# A nanobody against a helix and strand of a Gnk2-homologous protein

A phenylalanine sat on a helix of the target, a Gnk2-homologous domain-containing protein from Linum trigynum, with a cluster of aspartates further along and a strand alongside. All structures and binding effects described here were computed, and none was measured.

Target sequence: MAAAFIFSDGIFVAVVESGPNLTKVYHDCGLKQEISKEMRSLAIFSLGDAIDDAQPGHDPSCKVYVQGYLTVAASAYCFGSISPVDCKDCLHKSGNRLMYKLCPRSFGGQLEVGDCWVKYDTSRFCD

Starting nanobody: QVQLVESGGGLVQAGGSLRLSCAASGITFSGSNFGWYRQAPGKERELVAGILRKSGITYYADSVKGRFTISRDNAKNTVYLQMNSLKPEDTAVYYCAARSPSSSGFDYWGQGTQVTVSS

Modelled complex:
Amino acid sequence: MAAAFIFSDGIFVAVVESGPNLTKVYHDCGLKQEISKEMRSLAIFSLGDAIDDAQPGHDPSCKVYVQGYLTVAASAYCFGSISPVDCKDCLHKSGNRLMYKLCPRSFGGQLEVGDCWVKYDTSRFCD
Amino acid sequence: QVQLVESGGGLVQAGGSLRLSCAASGITFSGSNFGWYRQAPGKERELVAGILRKSGITYYADSVKGRFTISRDNAKNTVYLQMNSLKPEDTAVYYCAARSPSSSGFDYWGQGTQVTVSS
């Protein structure tokens, strides 16, 4: 998140950019690659479900879906003091970045940015 | 109390179509995620399709992709499963499921509706 200053009428006004801090802190893709299309679809669904329930300052939202022998867990978390709107924005953008840019073929991955964290894995880590 | 009531099951010939309905009450419908499961005798239940409340992201099992469509109608508090090009392998009891807030998975279930596909 960046602050900008605007000079107007002889007064400096700090204009703080609204929205979450999306600066990447770290990411990790699981070692196992070439996730099947079905399992990836379940991972996207599971992460979307976790994001739907996430609230700032609350314990991580964590969801587990089982399909036969396949298990996908996903979790989403917003750090401390951001608004509910910024929490959802952070999580949706970070989830998309994780699933489509950083780890598009992986059986698992996680991404932390300044204001939130998202994870999925084809293991039951929510227990 | 949450109630999920399935309807629209029955006997149909292979290649035919059915539309399942799930009427939900006692739950905030627009705030709930829904899924359809099926279970054939002697088999584990299977998540057939799911739909999220906000994003509208859907999930389909590979065995039904392209043939089945999940949808929701918030005005009628109803979730649908349109089943086309039915095969004998689709024979099962179909369950509507809903996920309560903060639950890790689906925790409300209907009683099920039988779908039988004859060859």

In the starting model, the binder's CDR2 loop covered that phenylalanine, target F45, while CDR3 met target D49, D53 and the strand from K63 to Y65. Each variant was built on and compared with the template, meaning the best design up to that point.

## CDR2 and CDR3 along the helix

The first variant combined G to N at position 50 in CDR2 with R to L at position 99 in CDR3, and was predicted to bind far worse. Binder G50 had grazed target F45, and binder R99 had formed salt bridges with target D49 and D53. Leucine cannot pair with those acids, but the variant had no reliable modelled placement, and the two effects could not be separated.

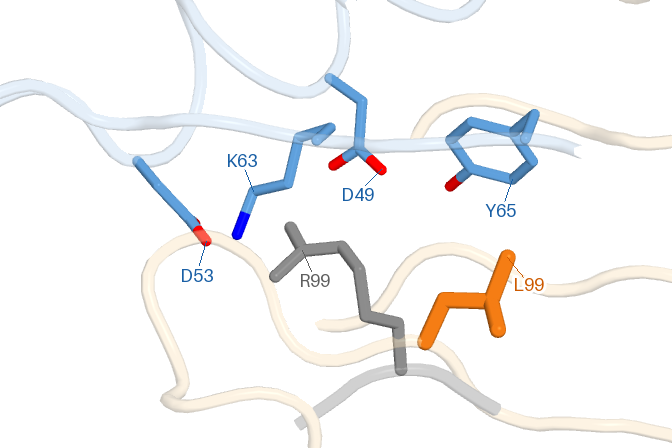
R to L at binder position 99, overlaid on the earlier pose, with the old side chain gray, the new one orange and target D49, D53, K63 and Y65 blue. Here and below, any dashes link polar atoms that lie close in one sampled model; the text follows the consensus of the predictions, so the two can differ.

Swapping only G to D at position 50 also made predicted binding far worse. No dependable complex emerged. Glycine has no side chain, so the space beside target F45 may have been too tight, or too nonpolar, for a carboxylate.

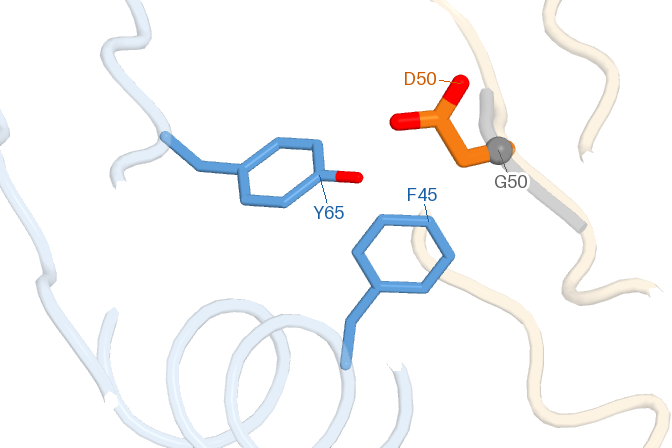
G to D at binder position 50, with target F45 and Y65.

With R to K at position 99, the nanobody was predicted to bind better. Lysine kept the salt bridges to target D49 and D53 and, though still near the positive target K63, no longer pressed against it. Its slimmer tip probably suited this mix of charges. This variant became the template.

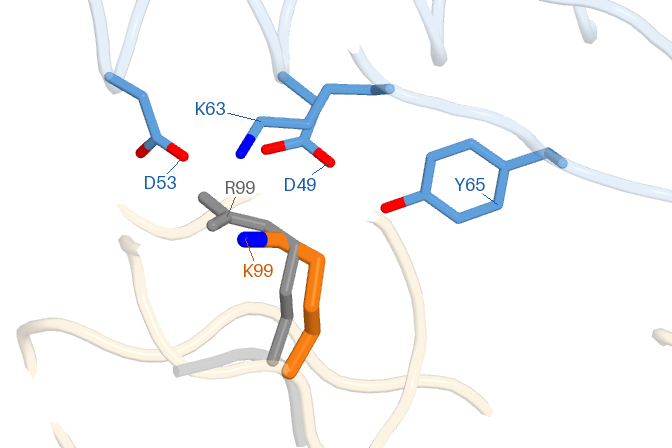
R to K at binder position 99, with target D49, D53, K63 and Y65.

Next, G to N at position 50 was paired with F to S at position 106 in CDR3, and the prediction was far worse. In the template, binder G50 lay beside target F45 and binder F106 rested on target Y65. Crowding at one site or lost aromatic packing at the other could have been responsible, but the variant's placement was too uncertain to tell.

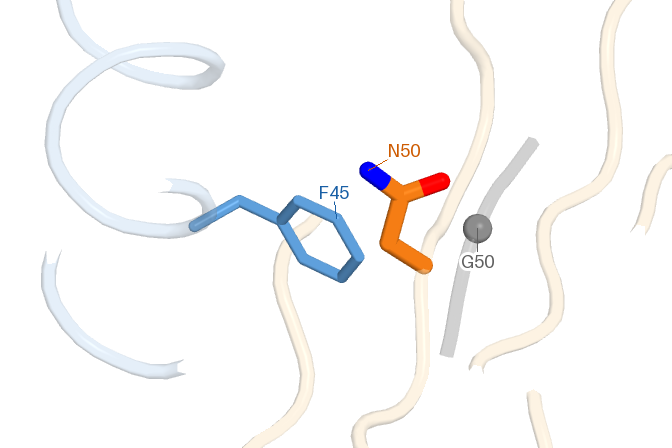
G to N at binder position 50, with target F45.

## CDR2 and its surroundings

A variant with K to L at position 54 in CDR2 was predicted to bind better. The lysine had leaned on target D52 while sitting near the like-charged target K88. Leucine kept the D52 contact and added a hydrogen bond to it through the binder backbone. Relief of charge repulsion was a plausible cause, and L54 joined K99 in the template.

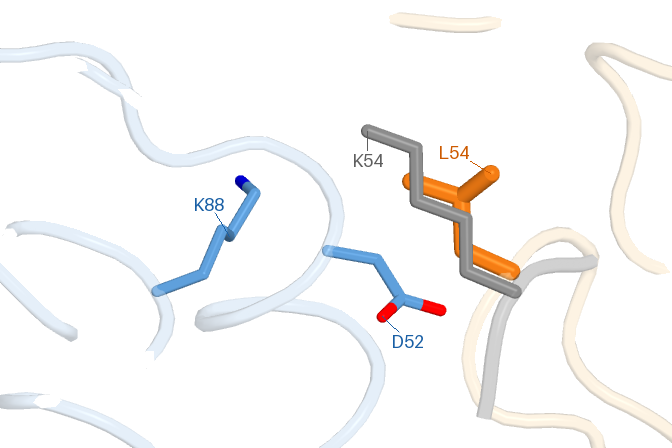
K to L at binder position 54, with target D52 and K88.

Together, I to T at position 51 in CDR2 and S to R at position 103 in CDR3 gave worse predicted binding. Binder position 51 only brushed target F45 with either residue. Binder R103 lost the backbone hydrogen bond that serine had made to target K63 and scarcely reached target C62. Backbone bonds from binder L54 and S55 to target D52 also disappeared, and gains elsewhere apparently did not compensate. Neither swap could be blamed alone.

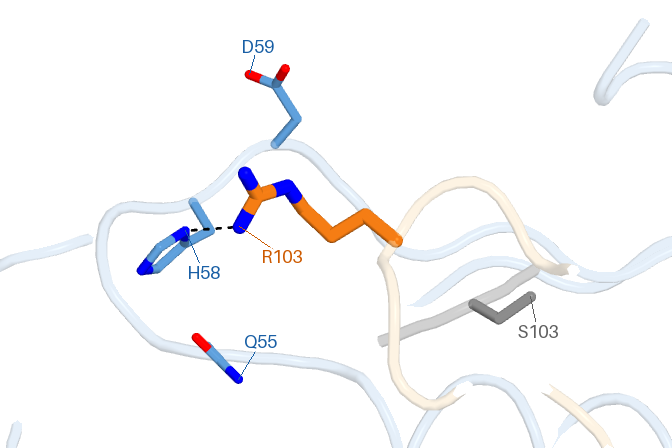
S to R at binder position 103, with the old binder overlaid on the new pose and target Q55, H58 and D59 drawn.

Changing I to W at position 57 in CDR2 left the nanobody predicted to bind worse. Isoleucine had rested on target F45. Tryptophan instead lay against target L47, G48, I51, H92 and G95 and hydrogen-bonded to target N96, with the binder docked differently. The large ring may not have fitted the original arrangement.

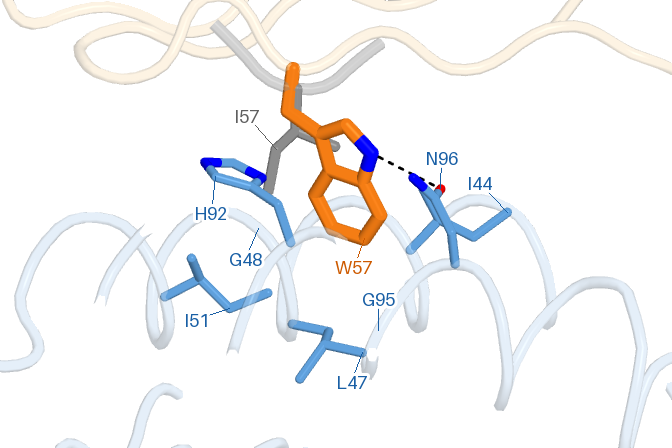
I to W at binder position 57, with the old binder overlaid on the new pose and target I44, L47, G48, I51, H92, G95 and N96 drawn.

On its own, G to N at position 50 was predicted to make binding far worse. As with aspartate, the binder could not be placed reliably. Asparagine is neutral, so charge alone could not explain both results; bulk or polarity beside target F45 seemed likelier. This swap could have been enough to account for both earlier pairs that contained it.

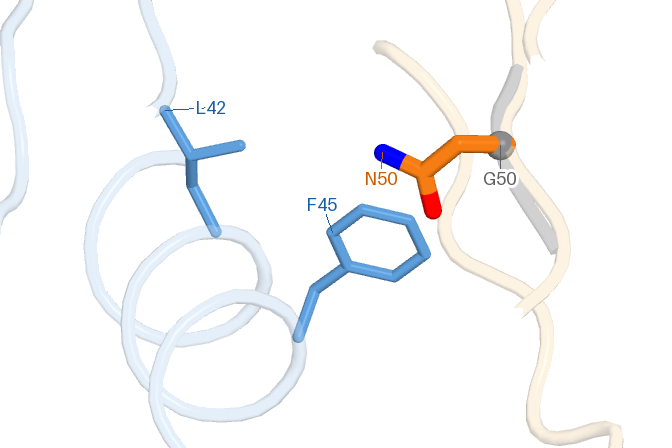
G to N at binder position 50, overlaid on the earlier pose, with target L42 and F45.

## The target strand and the nearby aspartates

The variant carrying I to S at position 57 and G to E at position 105 in CDR3 was predicted to bind far better. Serine gave up most of isoleucine's contact with target F45. Glutamate settled against target V64, which glycine had hardly reached, and formed a salt bridge with target R124.

Elsewhere, binder K99 gained hydrogen bonds to target Y65 and the V64 backbone, and binder R45 paired backbones with target G68, while some other hydrogen bonds to target D52 and Y65 were lost. The new salt bridge was an attractive explanation, although neither swap was tested alone. Both entered the template.

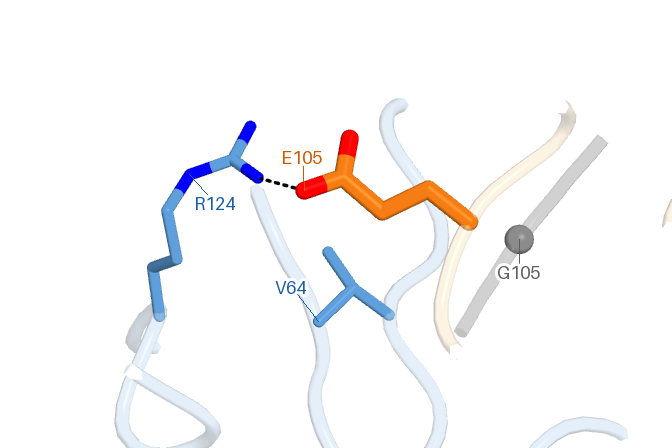
G to E at binder position 105, with target V64 and R124.

Predicted binding stayed about the same after L to T at position 54, so the template kept leucine. Threonine traded packing against target D52 for a hydrogen bond to it. The similar results for two unlike neutral residues supported the idea that losing lysine's charge had been what mattered.

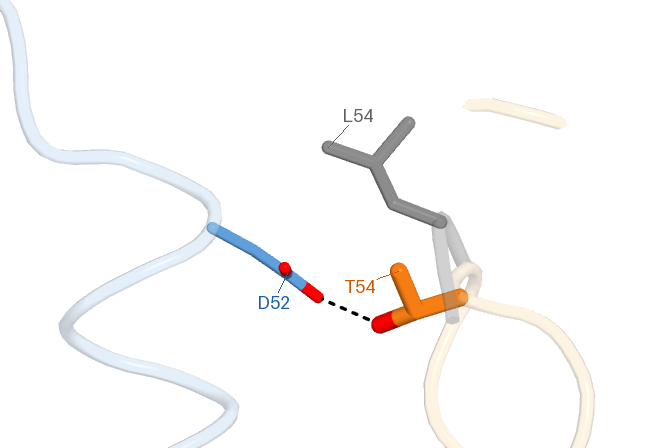
L to T at binder position 54, with target D52.

When F to S at position 106 was made alone, the nanobody was predicted to bind far worse. Phenylalanine had lain against target Y65, whereas serine found no lasting partner and the binder shifted to another arrangement. The ring probably helped anchor CDR3 on the strand.

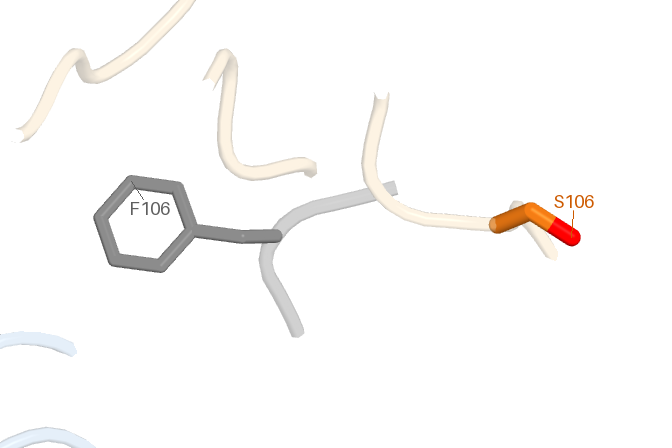
F to S at binder position 106, with the old binder overlaid on the new pose and no target residue near enough to draw.

Reverting K to R at position 99 produced a far worse prediction. Arginine bridged target D49 and D53, but lacked lysine's hydrogen bonds to target V64 and Y65 and pressed against the positive target K63. Binder S102 also lost its backbone bond to target D53. The added salt bridge seemingly counted for less than lysine's fit against the strand.

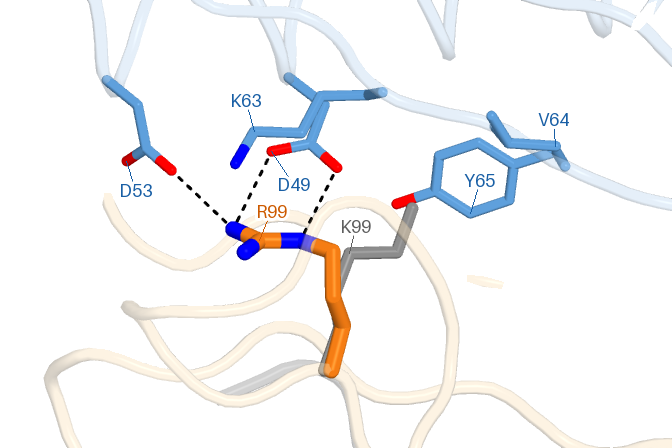
K to R at binder position 99, with target D49, D53, K63, V64 and Y65.

A variant with R to E at position 53 in CDR2 and E to D at position 105 was predicted to bind about as well as the template, and was not kept. Binder E53 lost arginine's salt bridge to target D53 and its hydrogen bond to the backbone of target D52. Binder D105 preserved the contacts with target V64 and R124. Unless the swaps offset each other, the arginine was dispensable and either acid served at position 105.

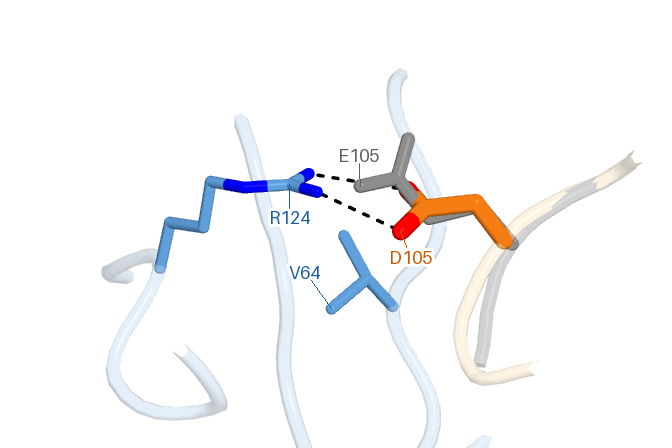
E to D at binder position 105, with target V64 and R124.

Swapping S to A at position 104 in CDR3 left predicted binding essentially unchanged, and serine stayed. Both residues made the same backbone-to-backbone hydrogen bond with target V64, which needs no side-chain hydroxyl.

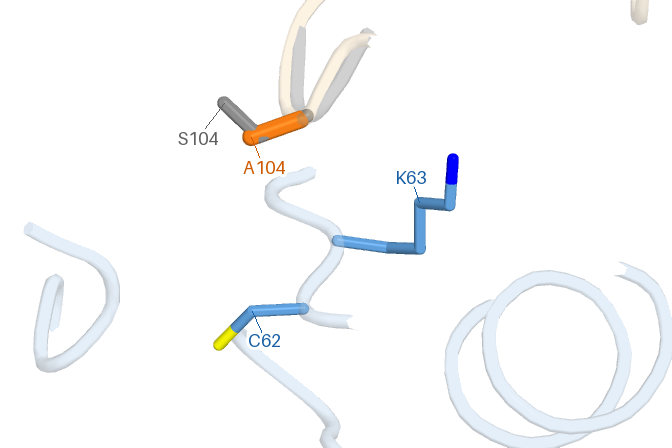
S to A at binder position 104, with target C62 and K63.

## The helix face under CDR2

With L to K at position 52 in CDR2, the design was predicted to bind far worse. Like leucine, lysine lay across target F45, G48 and D49, and it added a salt bridge to target D52. However, binder E105 lost its bridge to target R124, and binder L54 and Y59 lost packing against target D52 and E38, respectively. A charge on this partly nonpolar patch may have unsettled the wider interface.

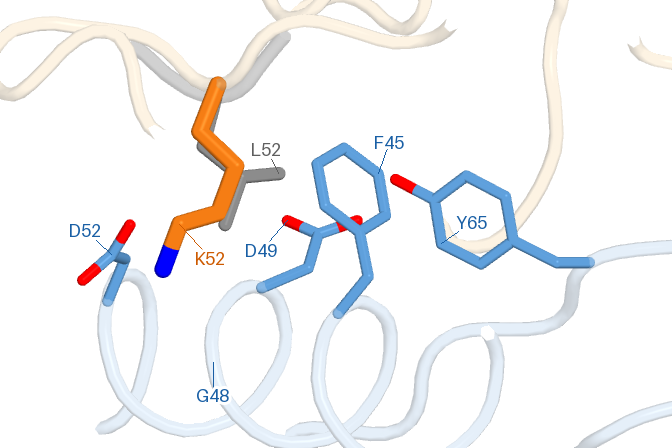
L to K at binder position 52, with target F45, G48, D49, D52 and Y65.

## The whole interface

The best design carried K to L at position 54, I to S at position 57, R to K at position 99 and G to E at position 105. It was predicted to bind far better than the starting nanobody, with a confidently modelled interface.

Final nanobody: QVQLVESGGGLVQAGGSLRLSCAASGITFSGSNFGWYRQAPGKERELVAGILRLSGSTYYADSVKGRFTISRDNAKNTVYLQMNSLKPEDTAVYYCAAKSPSSSEFDYWGQGTQVTVSS

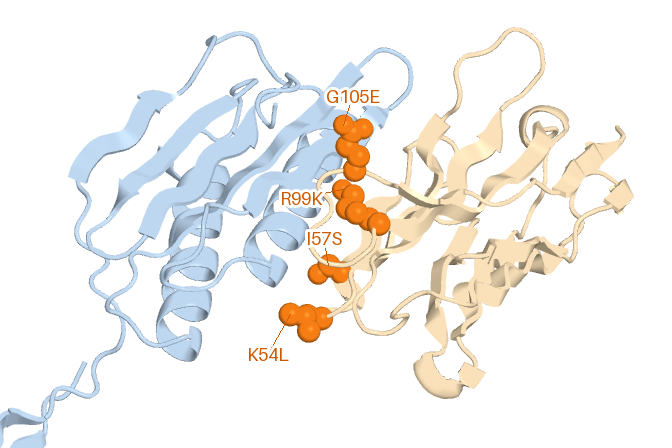
The final complex, with the target pale blue, the binder pale orange and the side chains changed from the start as orange spheres.

Along the target helix, the predictions favored glycine at binder position 50, leucine at 52 over target F45, and a neutral residue at 54. Serine was accommodated at binder position 57. Along the strand, they favored lysine at binder position 99 to link target D49 and Y65, phenylalanine at 106 against target Y65, and probably an acid at 105 facing target R124.

Binder positions 102 to 104 contributed through their backbone, and 104 accepted alanine. Binder N33, Y59 and framework residues Y37, E44, R45 and L47 also made hydrogen bonds to the target, but were never varied.

The predictions argued against asparagine or aspartate at binder position 50, lysine at 52 or 54, tryptophan at 57, arginine at 99 and loss of the ring at 106. Although the helix was acidic, an extra salt bridge to it did not improve predicted binding when packing and strand contacts were lost in exchange.